# Side-chain swaps in a minibinder against a bacterial nucleotidyltransferase domain-containing protein

Target sequence: MKTCIVPLFTELISIAMKTVGLAEPLRDALAPLAAKITAAFAYGSVAKRSDTAISNIDLMVISDSVIYADVYAALEPVSSRLGRTVNPTVYRRQQLARRVKKGAAFTTRVLQQPKIWLIGSEDVLPA

Starting binder sequence: DIREILIEIVELLLENVDDLRKLVRQIKFILERRVKKFKKKNKGGDDDDDITEALLEFVDKITDAMEDILDAIEAPLAKIKKWLQQ

This is the structural model for those sequences.
Amino acid sequence: MKTCIVPLFTELISIAMKTVGLAEPLRDALAPLAAKITAAFAYGSVAKRSDTAISNIDLMVISDSVIYADVYAALEPVSSRLGRTVNPTVYRRQQLARRVKKGAAFTTRVLQQPKIWLIGSEDVLPA
Amino acid sequence: DIREILIEIVELLLENVDDLRKLVRQIKFILERRVKKFKKKNKGGDDDDDITEALLEFVDKITDAMEDILDAIEAPLAKIKKWLQQ
Repeated sequence: MKTCIVPLFTELISIAMKTVGLAEPLRDALAPLAAKITAAFAYGSVAKRSDTAISNIDLMVISDSVIYADVYAALEPVSSRLGRTVNPTVYRRQQLARRVKKGAAFTTRVLQQPKIWLIGSEDVLPA
Repeated sequence: DIREILIEIVELLLENVDDLRKLVRQIKFILERRVKKFKKKNKGGDDDDDITEALLEFVDKITDAMEDILDAIEAPLAKIKKWLQQ
């Protein structure tokens, strides 16, 4: 029993994550940075509920102080544990606002999609 | 039939733009890591934090410019795709 517990536990955790959603493990991965993150959400196929078990997980992170490398490093363990690539995009608030104002294609496309909020809410996004 | 072929071409081009965005993010990761490595190697005074922040801002401006170029490519392709699908 004990020699089989570690691999069985990993499989049970993976099944539970697929059945209850991805928000909690992603939120937990970002927790060490959460005080510095204004908002974070998942979008794309995961948020539209059209993803498969191997689909990428797309995140938008808004922070004035956290850099892309720090976010990427924080997400690597959960990406490995889920067996799914987590693709963050990190913008400062003013950077996001500039892109929204000019109608930048990527930003417009992302903000028009359904979102799974990890940190913050729609209220912090530019109009 | 021609419409379907054109849609497939536009979708392939949009996928390539997404791949280039991932490349820009990889470039950003590498550059940010090298700036942090530079700070660690040249550790001395508080002025190093100002230099590090300036270098990180420069990385951000360069990658932001790369993203602007990709957005300029994506926008007309997305409009053409929408037009073809009506």

All structures and effects on binding described here are a model's predictions, presumably reasonable but not measured.

## R21M, R25D, D60N and D71S

On the binder's first helix, Arg21 lies against target Phe106, and Arg25 contacts target Tyr68 and Thr89. On its second, Asp60 pairs with target Arg92, and Asp71 with target Arg99 and the Phe106 backbone. Swapping all four is likely a large setback, and the starting sequence remains the working design. The variant has no reliable placement, so no single swap can be blamed.

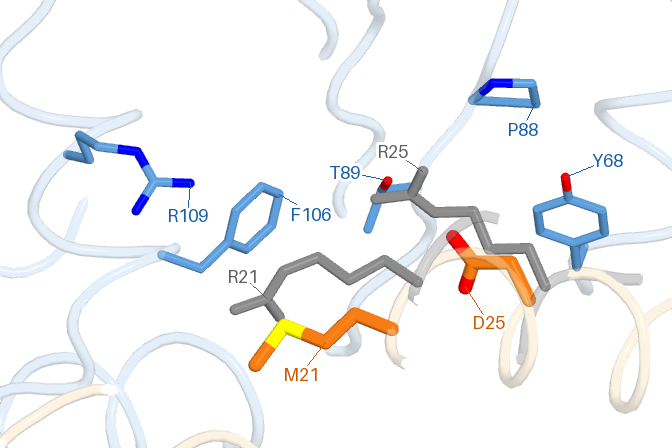
R25D and R21M near target Tyr68, Thr89, Phe106 and Arg109, with old side chains gray, new ones orange and target residues blue. Throughout, dashed lines are the polar contacts of just the one model drawn; the text goes by what most predictions agree on, which may be fewer bonds.

## R21N, K22G, D64N and D68Q

Besides Arg21, this variant replaces binder Lys22, which has no steady partner, and Asp64 and Asp68, which both form salt bridges with target Arg98 and Arg99. Modelled against the target, it shows a large loss in affinity. Its position is uncertain, but neutralizing two acids that face a basic patch plausibly contributes.

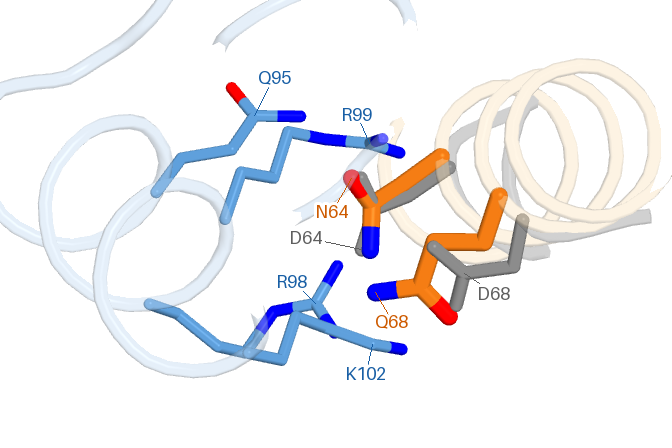
D64N and D68Q, overlaid on the earlier pose, with target Gln95, Arg98, Arg99 and Lys102.

## K22R, K36R, D68L and D71P

Here binder Lys22 changes along with Lys36, which pairs with target Asp70, and Asp68 and Asp71, which share target Arg99. If these swaps are introduced, binding is predicted to weaken greatly. No dependable complex emerges. Both lysine swaps preserve charge, so suspicion falls on the lost acids and the proline within a helix.

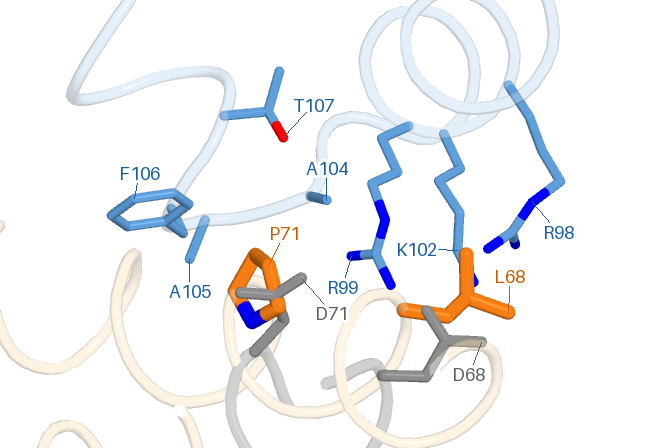
D71P and D68L, overlaid on the earlier pose, with target Arg98, Arg99, Lys102 and Phe106.

## R21Y

Binder Arg21 rests on target Phe106, close to the like charge of target Arg109. With tyrosine here, the predicted interface is far worse than that of the working design. Tyr21 still meets Phe106, while binder Glu67 stops packing against target Tyr91. Removing a repulsion might have been expected to help, and the contacts do not clearly explain the loss.

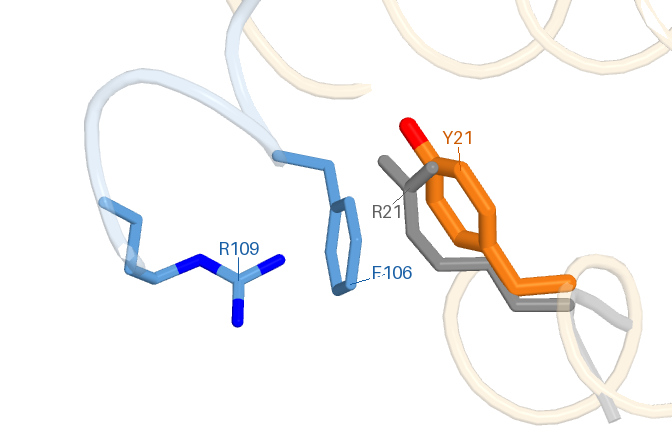
R21Y beside target Phe106 and Arg109.

## F29Y, E32I, D71Q and E74I

Binder Phe29 covers target Tyr68, Ala69 and Tyr72, and binder Glu32 hydrogen-bonds to the backbone of the first two. Binder Asp71 and Glu74 pair with target Arg99 and Arg109, respectively. Together the swaps are likely a severe setback. The model cannot settle on a complex, perhaps because three carboxylates with defined partners disappear at once.

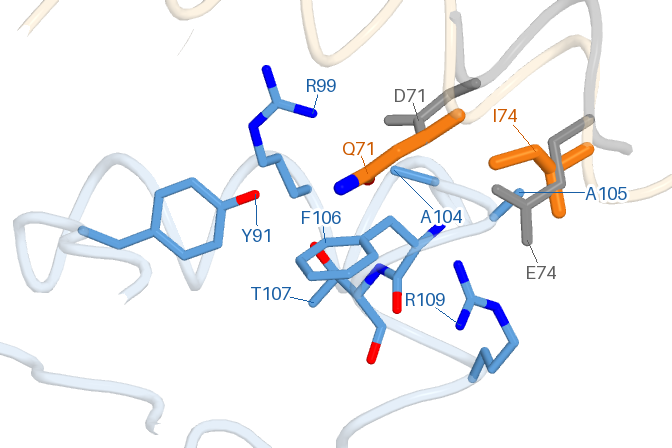
D71Q and E74I, overlaid on the earlier pose, with target Arg99, Ala105, Phe106 and Arg109.

## D68P

Asp68, in the binder's second helix, bridges target Arg98, Arg99 and Lys102. The proline variant shows a steep drop in computed affinity and finds no convincing pose. Proline removes the charge and lacks the amide hydrogen a helix needs, and either could be responsible.

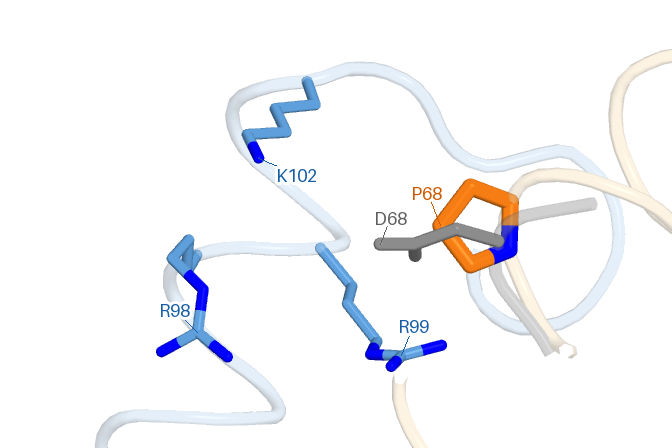
D68P facing target Arg98, Arg99 and Lys102.

## Q26Y

Gln26, on the binder's first helix, makes no lasting contact with the target. If it becomes tyrosine, binding is predicted to improve, and this variant becomes the working design. Tyr26 reaches target Tyr72, probably extending the aromatic patch around binder Phe29. Binder Lys22 also gains contact with target Asn87, and binder Arg25 a hydrogen bond to target Tyr91, although binder Glu67 loses its salt bridge to target Arg99.

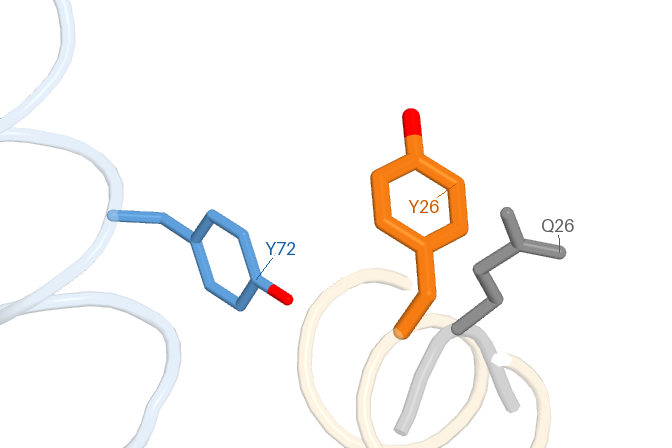
Q26Y beside target Tyr72.

## D60H

Binder Asp60 forms a salt bridge with target Arg92. With histidine, the modelled interface is much poorer than that of the working design. His60 only hydrogen-bonds to Arg92, and the recent gains at binder Lys22 and Arg25 vanish. Leaving Arg92 without an acidic partner may be the cost.

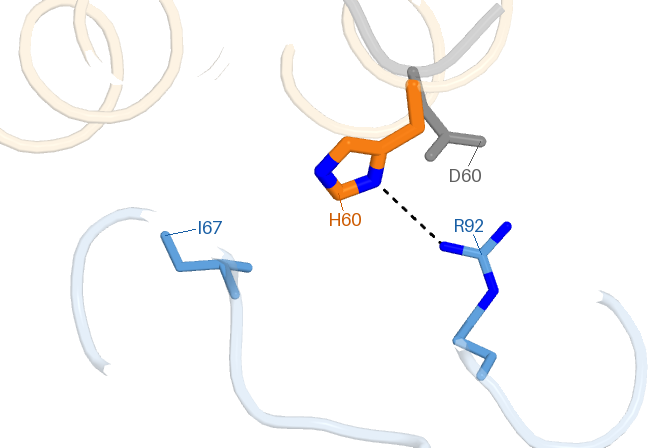
D60H near target Ile67 and Arg92.

## K22R

Binder Lys22 now leans on target Asn87. Swapping it for arginine is likely a wash, and lysine stays. Arg22 makes the same contact, suggesting that either long, basic side chain serves.

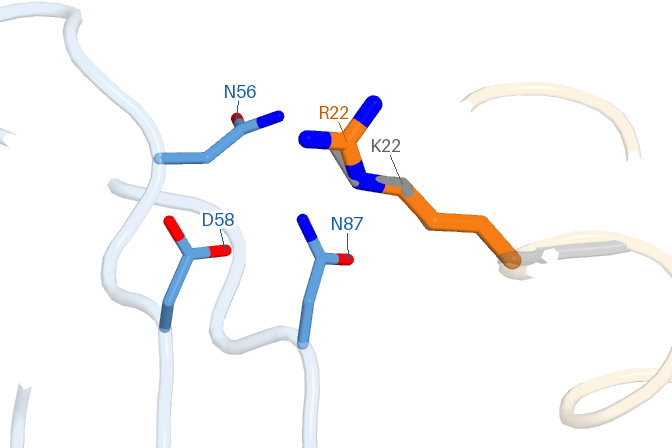
K22R near target Asn56, Asp58 and Asn87.

## F29Y, G45S, V59I and D60H

Binder Phe29 sits on target Tyr68, Ala69 and Tyr72, and binder Asp60 pairs with target Arg92. Gly45, in the binder's loop, and Val59, in its second helix, have no steady target contacts. Modelled against the target, this variant gains affinity, and all four swaps enter the working design.

Tyr29 keeps the same neighbors, while Ser45 and Ile59 remain out of contact. His60 packs against Arg92, which now forms a salt bridge with binder Glu57. That replacement acid may explain why histidine is tolerated here, but no single swap can be credited with the gain.

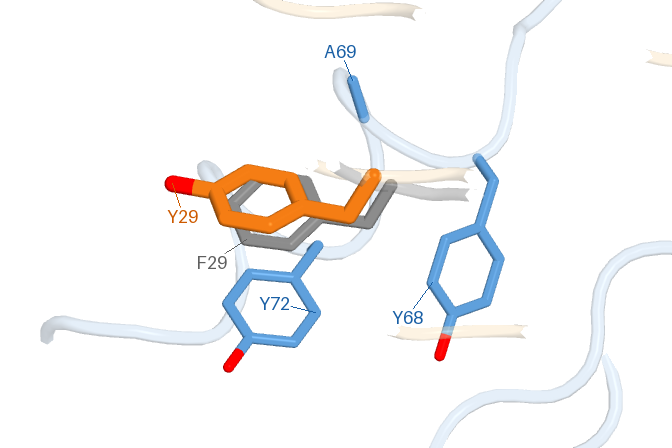
F29Y against target Tyr68, Ala69 and Tyr72.

## K28A

Lys28, on the binder's first helix, lies against target Tyr68. If it is shortened to alanine, binding is expected to strengthen, and the swap joins the working design. Ala28 still touches the ring, and packing returns between binder Lys22 and target Asn87 and between binder Glu67 and target Tyr91. A small, helix-favoring residue may supply the useful contact without a flexible, charged chain to accommodate.

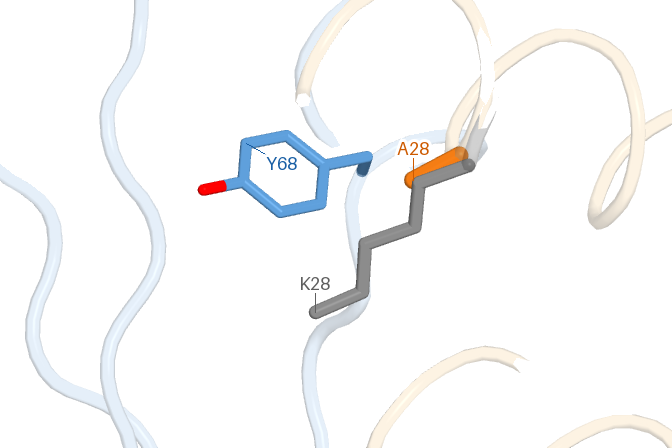
K28A against target Tyr68.

## E74K

Binder Glu74 contacts target Ala105 and pairs with target Arg109. With lysine, the predicted interface falls far below that of the working design. No trustworthy pose remains, probably because the charge reversal turns attraction to Arg109 into repulsion.

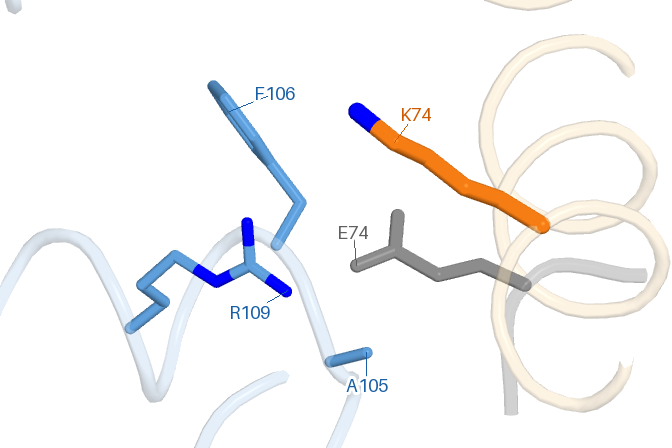
E74K near target Ala105, Phe106 and Arg109.

## R25W, R33Q, L56Y and E57K

Binder Arg25 contacts target Tyr68 and Phe106 and hydrogen-bonds to target Thr89 and Tyr91. Binder Arg33 and Leu56 only graze target Ala69 and Ile67, respectively, while binder Glu57 pairs with target Arg92. The combination is likely a major setback.

Trp25 spreads over target Tyr68 and Thr89 through Tyr91 but makes neither hydrogen bond. Gln33 stays marginal, Tyr56 settles against Ile67, and Lys57 disengages, with binder His60 also leaving Arg92. The added packing apparently cannot offset the lost polar contacts, though the swaps' separate effects are unknown.

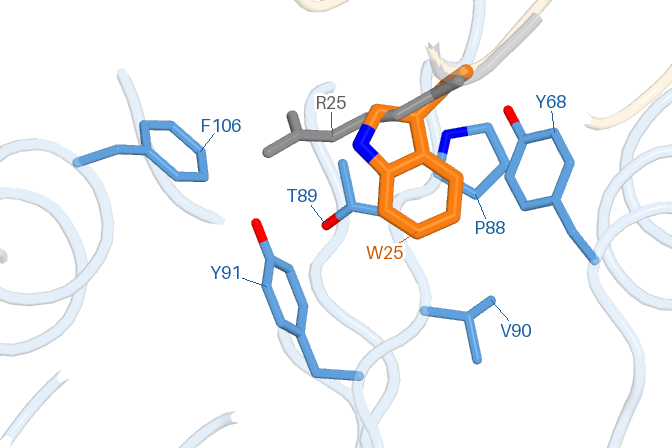
R25W among target Tyr68, Thr89, Val90, Tyr91 and Phe106.

## R25N

This variant changes only binder Arg25, with its hydrogen bonds to target Thr89 and Tyr91. It shows essentially no change in computed affinity, and arginine is retained. Asn25 hydrogen-bonds to target Tyr68, Thr89 and the Pro88 backbone. The site therefore seems to value hydrogen-bond donors more than positive charge, consistent with the poor predictions for the variants carrying aspartate or tryptophan.

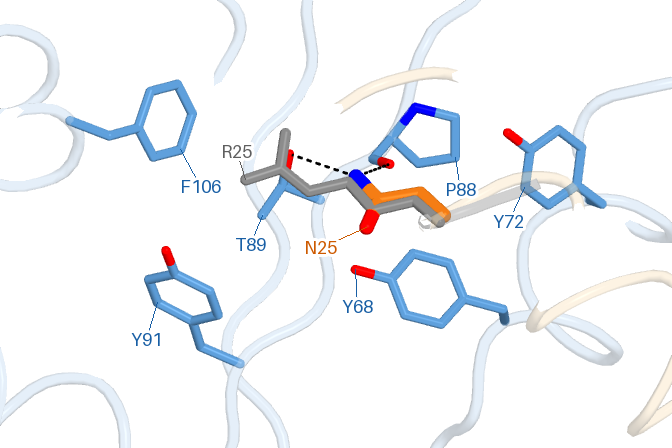
R25N among target Tyr68, Pro88, Thr89 and Tyr91.

## A75G

Ala75, on the binder's second helix, just brushes target Ala105. If glycine is introduced, binding is predicted to stay about the same, and the working design keeps alanine. Gly75 is equally peripheral, so the methyl group probably contributes little.

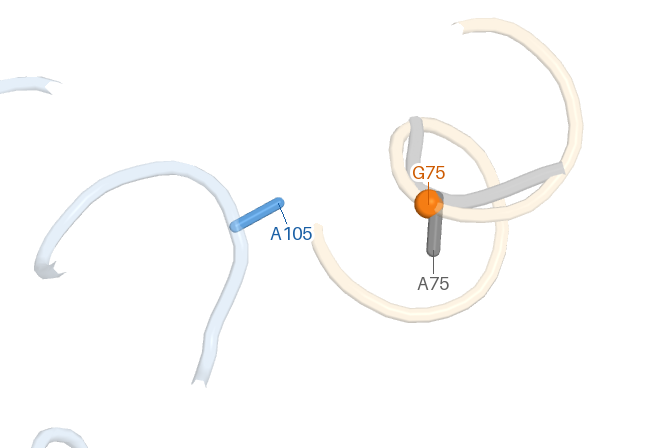
A75G near target Ala105.

## K22R in the updated background

Binder Lys22 again rests on target Asn87, now with Tyr29 and Ala28 on the same helix. With arginine, the predicted interface is roughly equal to that of the working design, which stands. Arg22 preserves the contact, and binder Leu56 moves against target Ile67 without evident benefit.

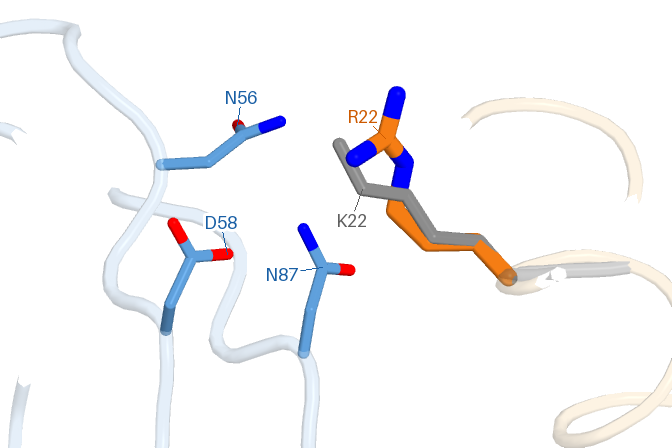
K22R in the updated binder, near target Asn56, Asp58 and Asn87.

## The resulting design

The best design carries Q26Y, K28A, F29Y, G45S, V59I and D60H. It is predicted to bind far better than the starting sequence, with a confidently modelled interface.

Final binder sequence: DIREILIEIVELLLENVDDLRKLVRYIAYILERRVKKFKKKNKGSDDDDDITEALLEFIHKITDAMEDILDAIEAPLAKIKKWLQQ

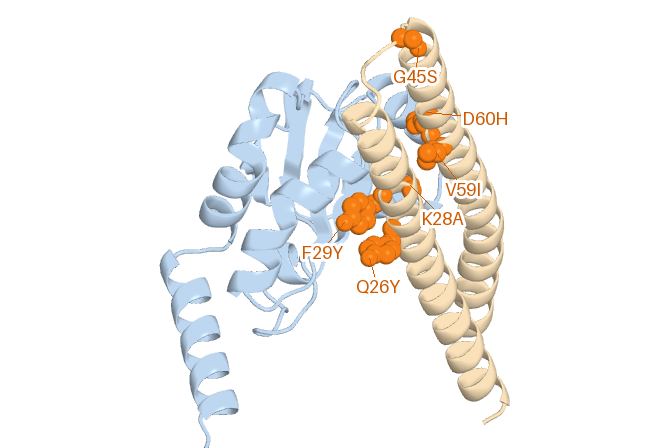
The final complex, with the target pale blue, the binder pale orange and side chains that differ from the start as orange spheres.

## What the target wants from a binder

On the binder's first helix, the predictions favor aromatic rings at positions 26 and 29 against target Tyr68, Ala69 and Tyr72, and alanine over lysine at 28. Position 25 suits a hydrogen-bonding arginine or asparagine near target Thr89. Arginine is best retained at 21, whereas 22 accepts lysine or arginine. Binder Glu32, which caps the backbone at target Tyr68 and Ala69, is worth preserving, though it is never changed alone.

On the second helix, the predictions favor acids: Asp64, Asp68 and Asp71 facing target Arg98, Arg99 and Lys102, Glu74 facing target Arg109, and a carboxylate at 57 or 60 for target Arg92. They disfavor stripping several of these charges, reversing the charge at 74, and placing proline within this helix.